# Shaping a helical minibinder against a MarR-type protein

The surface covered by the starting binder is largely helical, with an aromatic and aliphatic patch bordered by polar side chains and short loops. It belongs to an HTH marR-type domain-containing protein from Lactobacillaceae. All structures and outcomes here are computed, with binding judged from models of the complex and not from measurement.

Target sequence: MKMSNSIQRAMTNLTQLVRLHDYSEGIVELDRLGAIDMYYLEAINQLDNPTIGTISNLLGQSTPNTNYHIKKLLSLELVEKKIDPDDRRVTHLSVTSKYRDALNKNNDFWEDLQFRLEEEVLPKDFATFKRVLRQATELIAEKNPR

Starting binder, 72 residues: SSAIARLIRSYESASRRIDEKYERVARRLESSDDDSEELERQLFSLRLEKLRLRVEDFHKFRRILRALKRQQ

Computed backbone of the complex, before any changes:
């Protein structure tokens, strides 16, 4: 283990957390969702008003398992049901405005992080951190060919 | 599809291994003050490993989903 790469380790950790935020699109309920719940949510978001059957078949999951995950997403108000206008036995799924609003607030991630860092660290340490980050950015830019 | 079923199984296996290691380190931390800083670093690293697993797993799912959508 090389202690000289502590910058790499710290930045790798931060980058992974930022990537999670980017891929989850800032869903505030992420800590209440397991990985499989996210599969269902993403499938509903990406498909055009899929039926429960379409989702079950796509994910290779049993109807009870599919209903369990859908019920959870409904209870979190991340998805909603709509009855097919031509067949009342068919239910379609879509994401809610709550889900879409969470996606739009994704841009607040860095503002929230800065606010919390200002609360948790000494002001001089935070100021130094920001200055050093800027210096690192400039060093990297100087080495990149045009 | 069978690709997604394999992805789920792969994720669950890897996730369980990380959880088991986390529990072992957590028990060691509770039973000893020696090396507590090192043990706490290990717990933090395991939490990030679990997060990395989840993010990479979701990337694979999205790629599979996009491929399935193109097949229509």
């Amino acid at each position: 283990m090389k202690m000289s790469n502590s910058i790499q380790r710290a930045m790798t950790n931060l980058t992974q957390l930022v990537r999670l935020h980017d891929y989850s699109e800032g869903i505030v309920e992420l800590d209440r969702l397991g990985a499989i719940d996210m599969y269902y949510l993403e499938a509903i978001n990406q498909l055009d008003n899929p039926t429960i059957g379409t989702i079950s078949n796509l994910l290779g999951q049993s109807t009870p398992n599919t209903n369990y995950h859908i019920k959870k997403l409904l209870s979190l108000e991340l998805v909603e049901k709509k009855i097919d206008p031509d067949d009342r036995r068919v239910t379609h799924l879509s994401v809610t405005s709550k889900y879409r609003d969470a996606l739009n607030k994704n841009n607040d991630f860095w503002e929230d992080l800065q606010f919390r860092l200002e609360e948790e660290v000494l002001p001089k340490d935070f100021a130094t951190f920001k200055r050093v980050l800027r210096q690192a950015t400039e060093l990297i830019a100087e080495k990149n060919p045009r | 599809s069978s690709a997604i079923a394999r992805l789920i199984r792969s994720y669950e296996s890897a996730s369980r291994r990380i959880d088991e290691k986390y529990e072992r380190v957590a028990r060691r931390l509770e039973s000893s003050d020696d090396d507590s800083e090192e043990l706490e670093r290990q717990l933090f690293s395991l939490r990030l490993e679990k997060l990395r697993l989840r993010v990479e797993d979701f990337h694979k799912f999205r790629r599979i989903l996009r491929a399935l959508k193109r097949q229509q």

Binder helix 1 lays I4, L7, I8 and Y11 against the target around A35, I36 and Y39. Helix 2 runs from target N13 past Y23 and E42 to Q46 and L58. Each step makes two changes to the binder and is compared with the running best, initially the starting design.

## 1. Y11H and E38D

Y11H with E38D gives a predicted gain and becomes the running best. The smaller histidine in helix 1 rests on target A35 as tyrosine did, while position 38 in helix 2 has no stable contact in either form. Binder S1, I4 and I8 gain contacts with target N57, L58 and Q61, respectively, although binder D57 loses its hydrogen bond to target Y39. Helix 1 may simply sit better, but neither change can be credited alone.

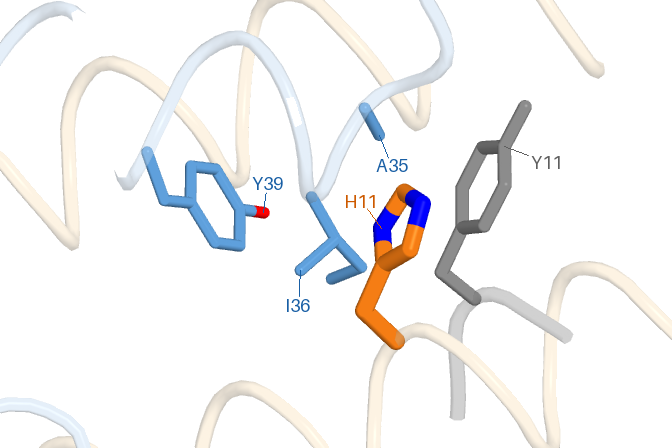
Y11H is shown by target A35, I36 and Y39, with the old side chain gray, the new one orange and target residues blue. The close-ups each come from a single predicted structure, whose polar contacts are dashed; a bond that most other predictions lack is treated as absent in the text.

## 2. I8F and H11F

Combining I8F and H11F is predicted to diminish binding sharply, and the pair is dropped. Binder I8 fits among target I36, Y39, L59 and Q61, whereas phenylalanine keeps only I36 and Y39. Binder F11 still meets target A35, but the binder moves. Two bulky rings on this face of helix 1 may be more than the surface accommodates.

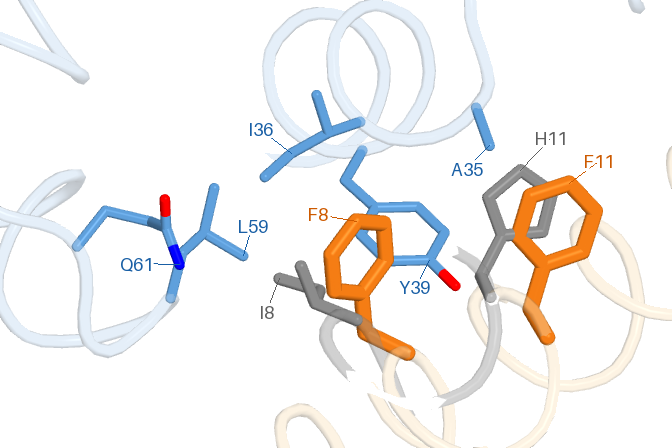
I8F and H11F appear with target A35, I36, Y39, L59 and Q61.

## 3. F44R and L68M

The variant with F44R and L68M is predicted to bind more weakly and is set aside. Near the end of helix 2, methionine lies against target L58, which leucine only grazed. Position 44 makes no lasting contact before or after, so the contacts do not explain the loss.

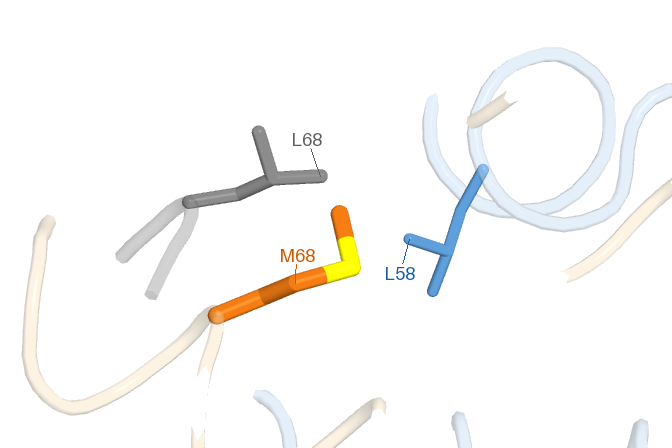
L68M is shown beside target L58.

## 4. F61R and K69P

F61R and K69P bring a large predicted loss and are discarded. The complex can no longer be modelled reliably. Binder F61 had nestled against target Y39, E42 and L59, and binder K69 had hydrogen-bonded to target Q46. Arginine puts a charge in a largely nonpolar site, and proline tends to break helices, so either could be responsible.

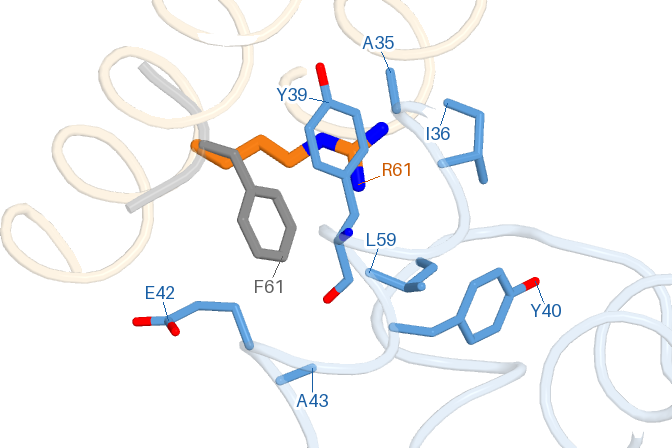
F61R, overlaid on the earlier pose, is shown with target residues including Y39, E42 and L59.

## 5. I8Q and K69Y

With I8Q and K69Y, predicted binding falls steeply, leaving the running best in place. No dependable binding arrangement emerges. Glutamine plausibly suits the hydrophobic surroundings of target I36, Y39 and L59 poorly, though the simultaneous replacement of the lysine bonded to target Q46 leaves the cause open.

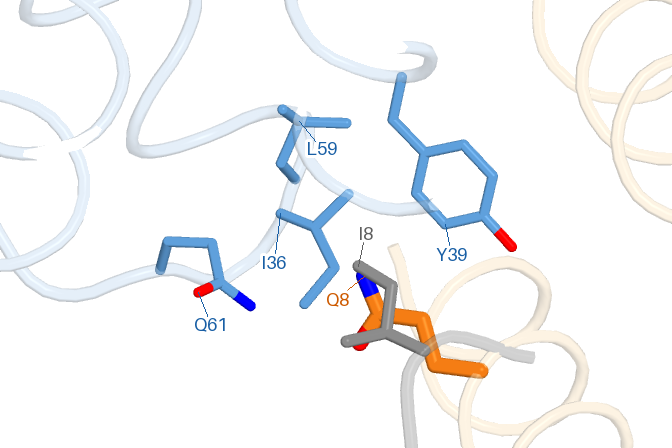
I8Q is drawn among target I36, Y39, L59 and Q61.

## 6. I8L and F44Y

I8L plus F44Y is predicted to bind much more weakly and is not kept. Leucine touches the same target residues as isoleucine, and tyrosine adds packing and a hydrogen bond to target T12. These contacts offer no explanation. Isoleucine's branching near the backbone may matter, but its effect is not isolated.

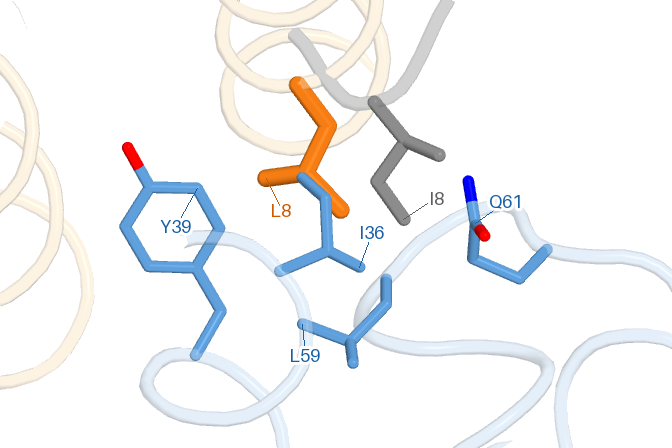
I8L is shown with target I36, Y39, L59 and Q61.

## 7. L51K and F58I

A large predicted loss follows L51K and F58I, and both are abandoned. The binder's placement becomes uncertain. In helix 2, L51 had no consistent partner, whereas F58 spread its ring across target M38, Y39 and E42. Isoleucine may be too small to fill that space, although the added lysine could also contribute.

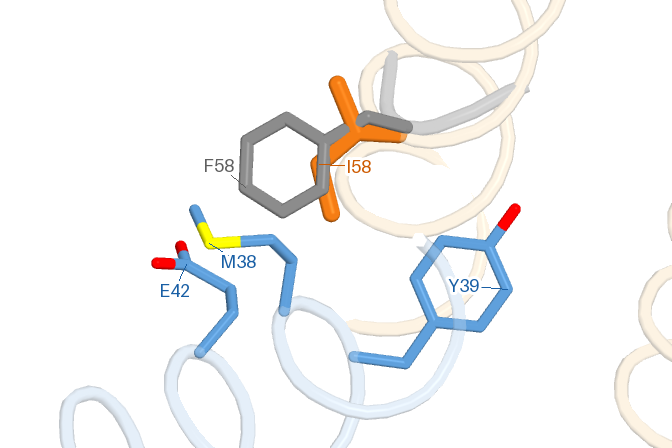
F58I, superposed on the earlier pose, appears beside target M38, Y39 and E42.

## 8. A5E and D57S

A5E and D57S are predicted to diminish binding greatly, so the running best stands. Alanine in helix 1 skimmed target L59, while glutamate presses against target G60. Position 57 only brushes target Y39 in either form. The binder shifts, and its I8 and R54 lose target Q61 and A35, respectively. Which change drives the movement is unclear.

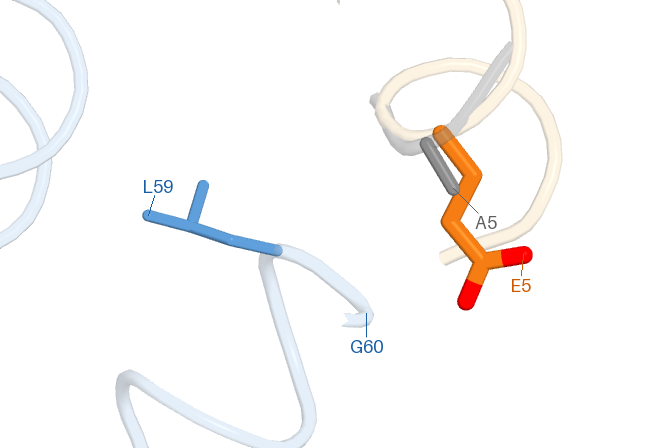
A5E is shown near target L59 and G60, with the old binder overlaid on the new pose.

## 9. R47M and L68W

R47M together with L68W is predicted to boost binding, and this variant becomes the running best. Tryptophan settles onto target L58, where leucine made only glancing contact, and binder K69 gains packing against target L47. A broad ring plausibly covers this nonpolar edge well. Position 47 stays without a stable partner, but its contribution cannot be excluded.

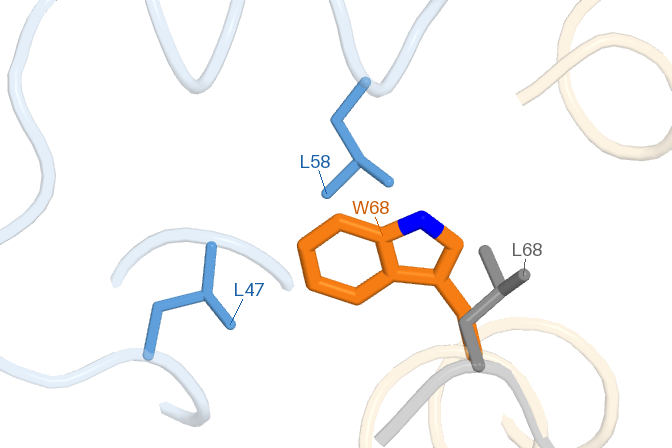
L68W appears with target L47 and L58, with the old binder superposed on the new pose.

## 10. A5R and L51I

A5R and L51I leave predicted binding essentially unchanged and are not adopted. Arginine, like alanine, only skims target L59 and G60, suggesting that position 5 is peripheral. Isoleucine at 51 picks up a hydrophobic contact with target L20, without a net benefit for the pair.

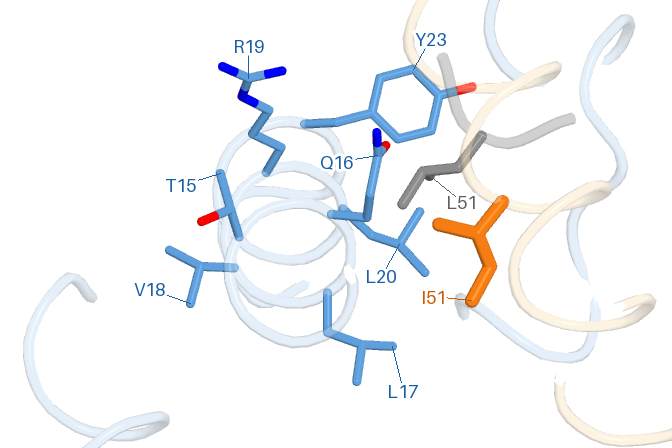
L51I is shown along the target stretch from T15 to L20 and beside Y23.

## 11. H11R and L48E

The pair H11R and L48E produces a large predicted loss and is rejected. Arginine gives up histidine's contact with target A35 and merely grazes Y39. Glutamate lightly touches target Q16, where leucine had no persistent contact. Neither new charge finds a salt bridge, and a long, flexible arginine may fit against A35 less well than a compact ring.

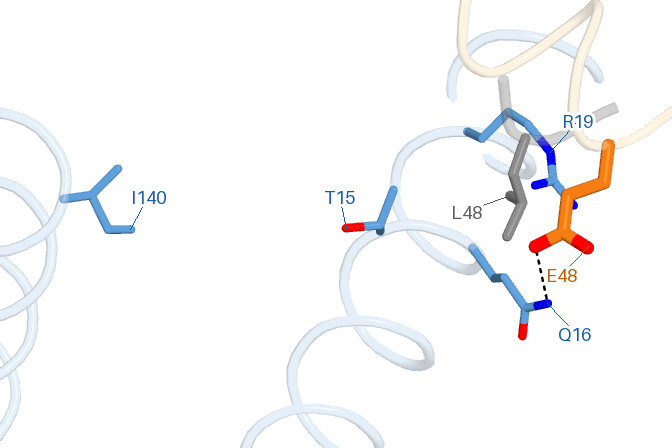
L48E is drawn with target T15, Q16, R19 and I140.

## 12. I4K and E37L

I4K with E37L is predicted to bind far more weakly and goes no further. The model yields no trustworthy pose. Binder I4 had rested on target L58 and L59, while binder E37 had no regular partner. Placing a charged lysine against two leucines is the likelier cause, though it is not tested alone.

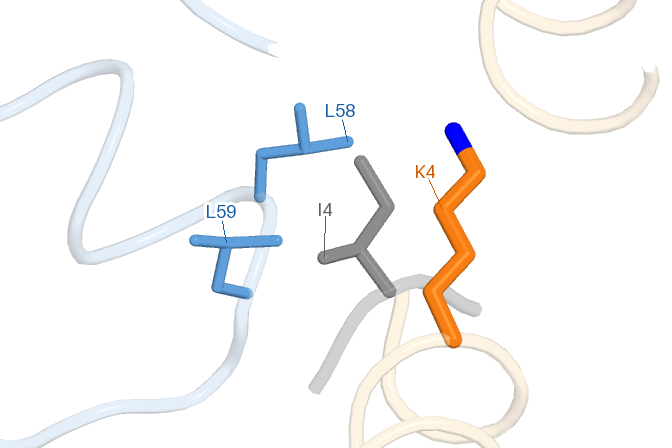
I4K is shown against target L58 and L59.

## 13. R54K and K69I

With R54K and K69I the binder is predicted to bind more tightly, and it becomes the running best. Lysine at 54 gives up arginine's hydrogen bond to target Y23 but keeps the bond to the backbone of L33 and adds one to that of L30. It also lies along target L30, G34, A35 and M38, so its slimmer tip may suit this loop better.

Isoleucine at 69 retains packing on target Q46 and L47 without the former hydrogen bonds, which therefore seem dispensable. Binder L51 and V55 also gain target L30 and S24, respectively. The two changes share the credit.

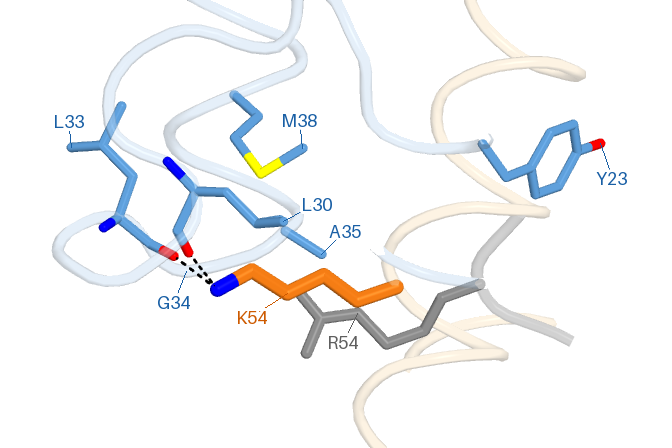
R54K is shown with target Y23, L30, L33, G34, A35 and M38.

## 14. A5P and R41L

A5P and R41L make little difference to predicted binding, and the running best is retained. Leucine in helix 2 removes a positive charge near target R9 and contacts target S6, R9 and A10, while binder D38 forms a salt bridge with R9. Proline stays at the margin, but binder S1 loses its backbone hydrogen bond to target L58. These effects may cancel.

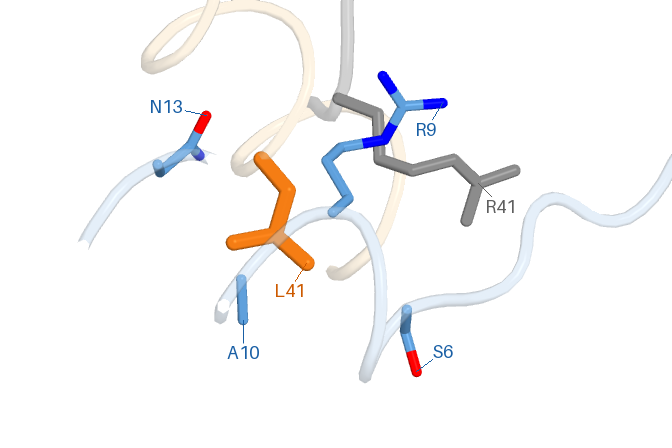
R41L appears beside target S6, R9, A10 and N13.

## 15. I8A and K54V

I8A and K54V give a predicted loss and are not carried forward. Alanine scarcely reaches target I36 and Y39 and no longer meets L59. Valine keeps only target M38 and has no side-chain donor for the backbone of L30 and L33. Both shorter residues probably leave useful interactions unmade.

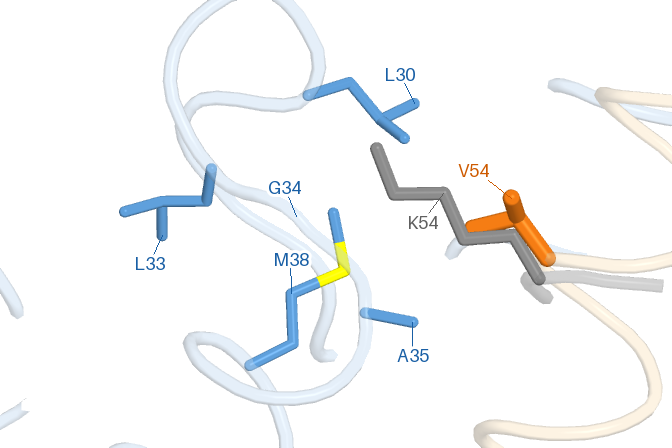
K54V is shown with target L30, L33, G34, A35 and M38.

## 16. E37W and K54Y

E37W and K54Y are predicted to diminish binding severely and are discarded. In the running best, binder E37 forms a salt bridge with target R9, whereas tryptophan only brushes target N5. Tyrosine at 54 keeps target A35 but loses the hydrogen bonds to the loop, and the binder is displaced. Losing both polar anchors plausibly accounts for the result.

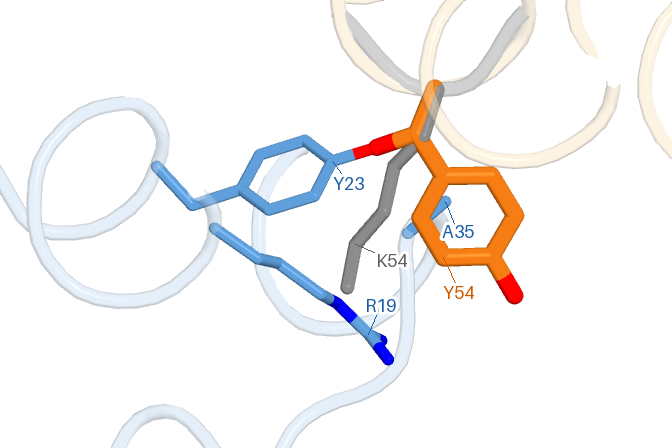
K54Y appears with target R19, Y23 and A35, with the old binder overlaid on the new pose.

## What the target asks of a binder

The best design overall comes from step 13 and carries Y11H, E38D, R47M, R54K, L68W and K69I. Its interface is modelled with confidence, and it is predicted to bind far more tightly than the start.

Final binder: SSAIARLIRSHESASRRIDEKYERVARRLESSDDDSEDLERQLFSLMLEKLRLKVEDFHKFRRILRAWIRQQ

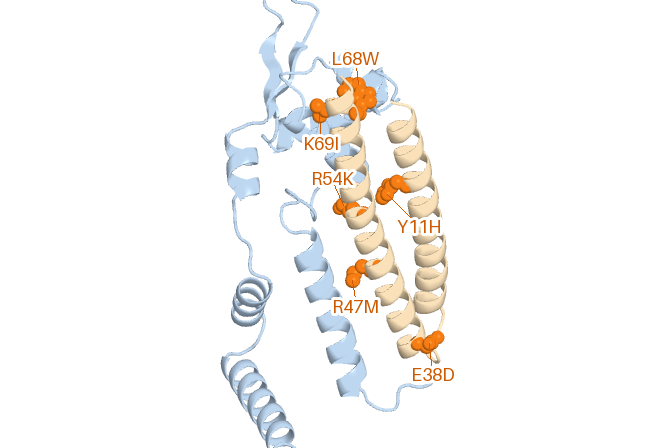
The whole final complex shows the target in pale blue, the binder in pale orange and side chains that differ from the start as orange spheres.

Because changes came in pairs, single-position preferences remain inferences. On binder helix 1, the predictions favor isoleucine at 4 against target L58 and L59, isoleucine at 8 against target I36, Y39 and L59, and a compact histidine at 11 on target A35. Every variant that replaces I8 fares worse.

On helix 2, they favor phenylalanines at 58 and 61 around target Y39 and E42, and lysine at 54 to bond with the target backbone at L30 and L33. Tryptophan at 68 and isoleucine at 69 suit the edge formed by target L58, Q46 and L47. Binder L48, L51 and V55 cover the target from Q16 to L30, while binder E37 and R62 pair with target R9 and E42.

The predictions argue against charges at binder positions 4 and 61, a smaller residue at 58, valine or tyrosine at 54, and proline at 69. Position 5 tolerates arginine or proline in the pairs tried, but added contacts, there or elsewhere, do not by themselves ensure a predicted gain.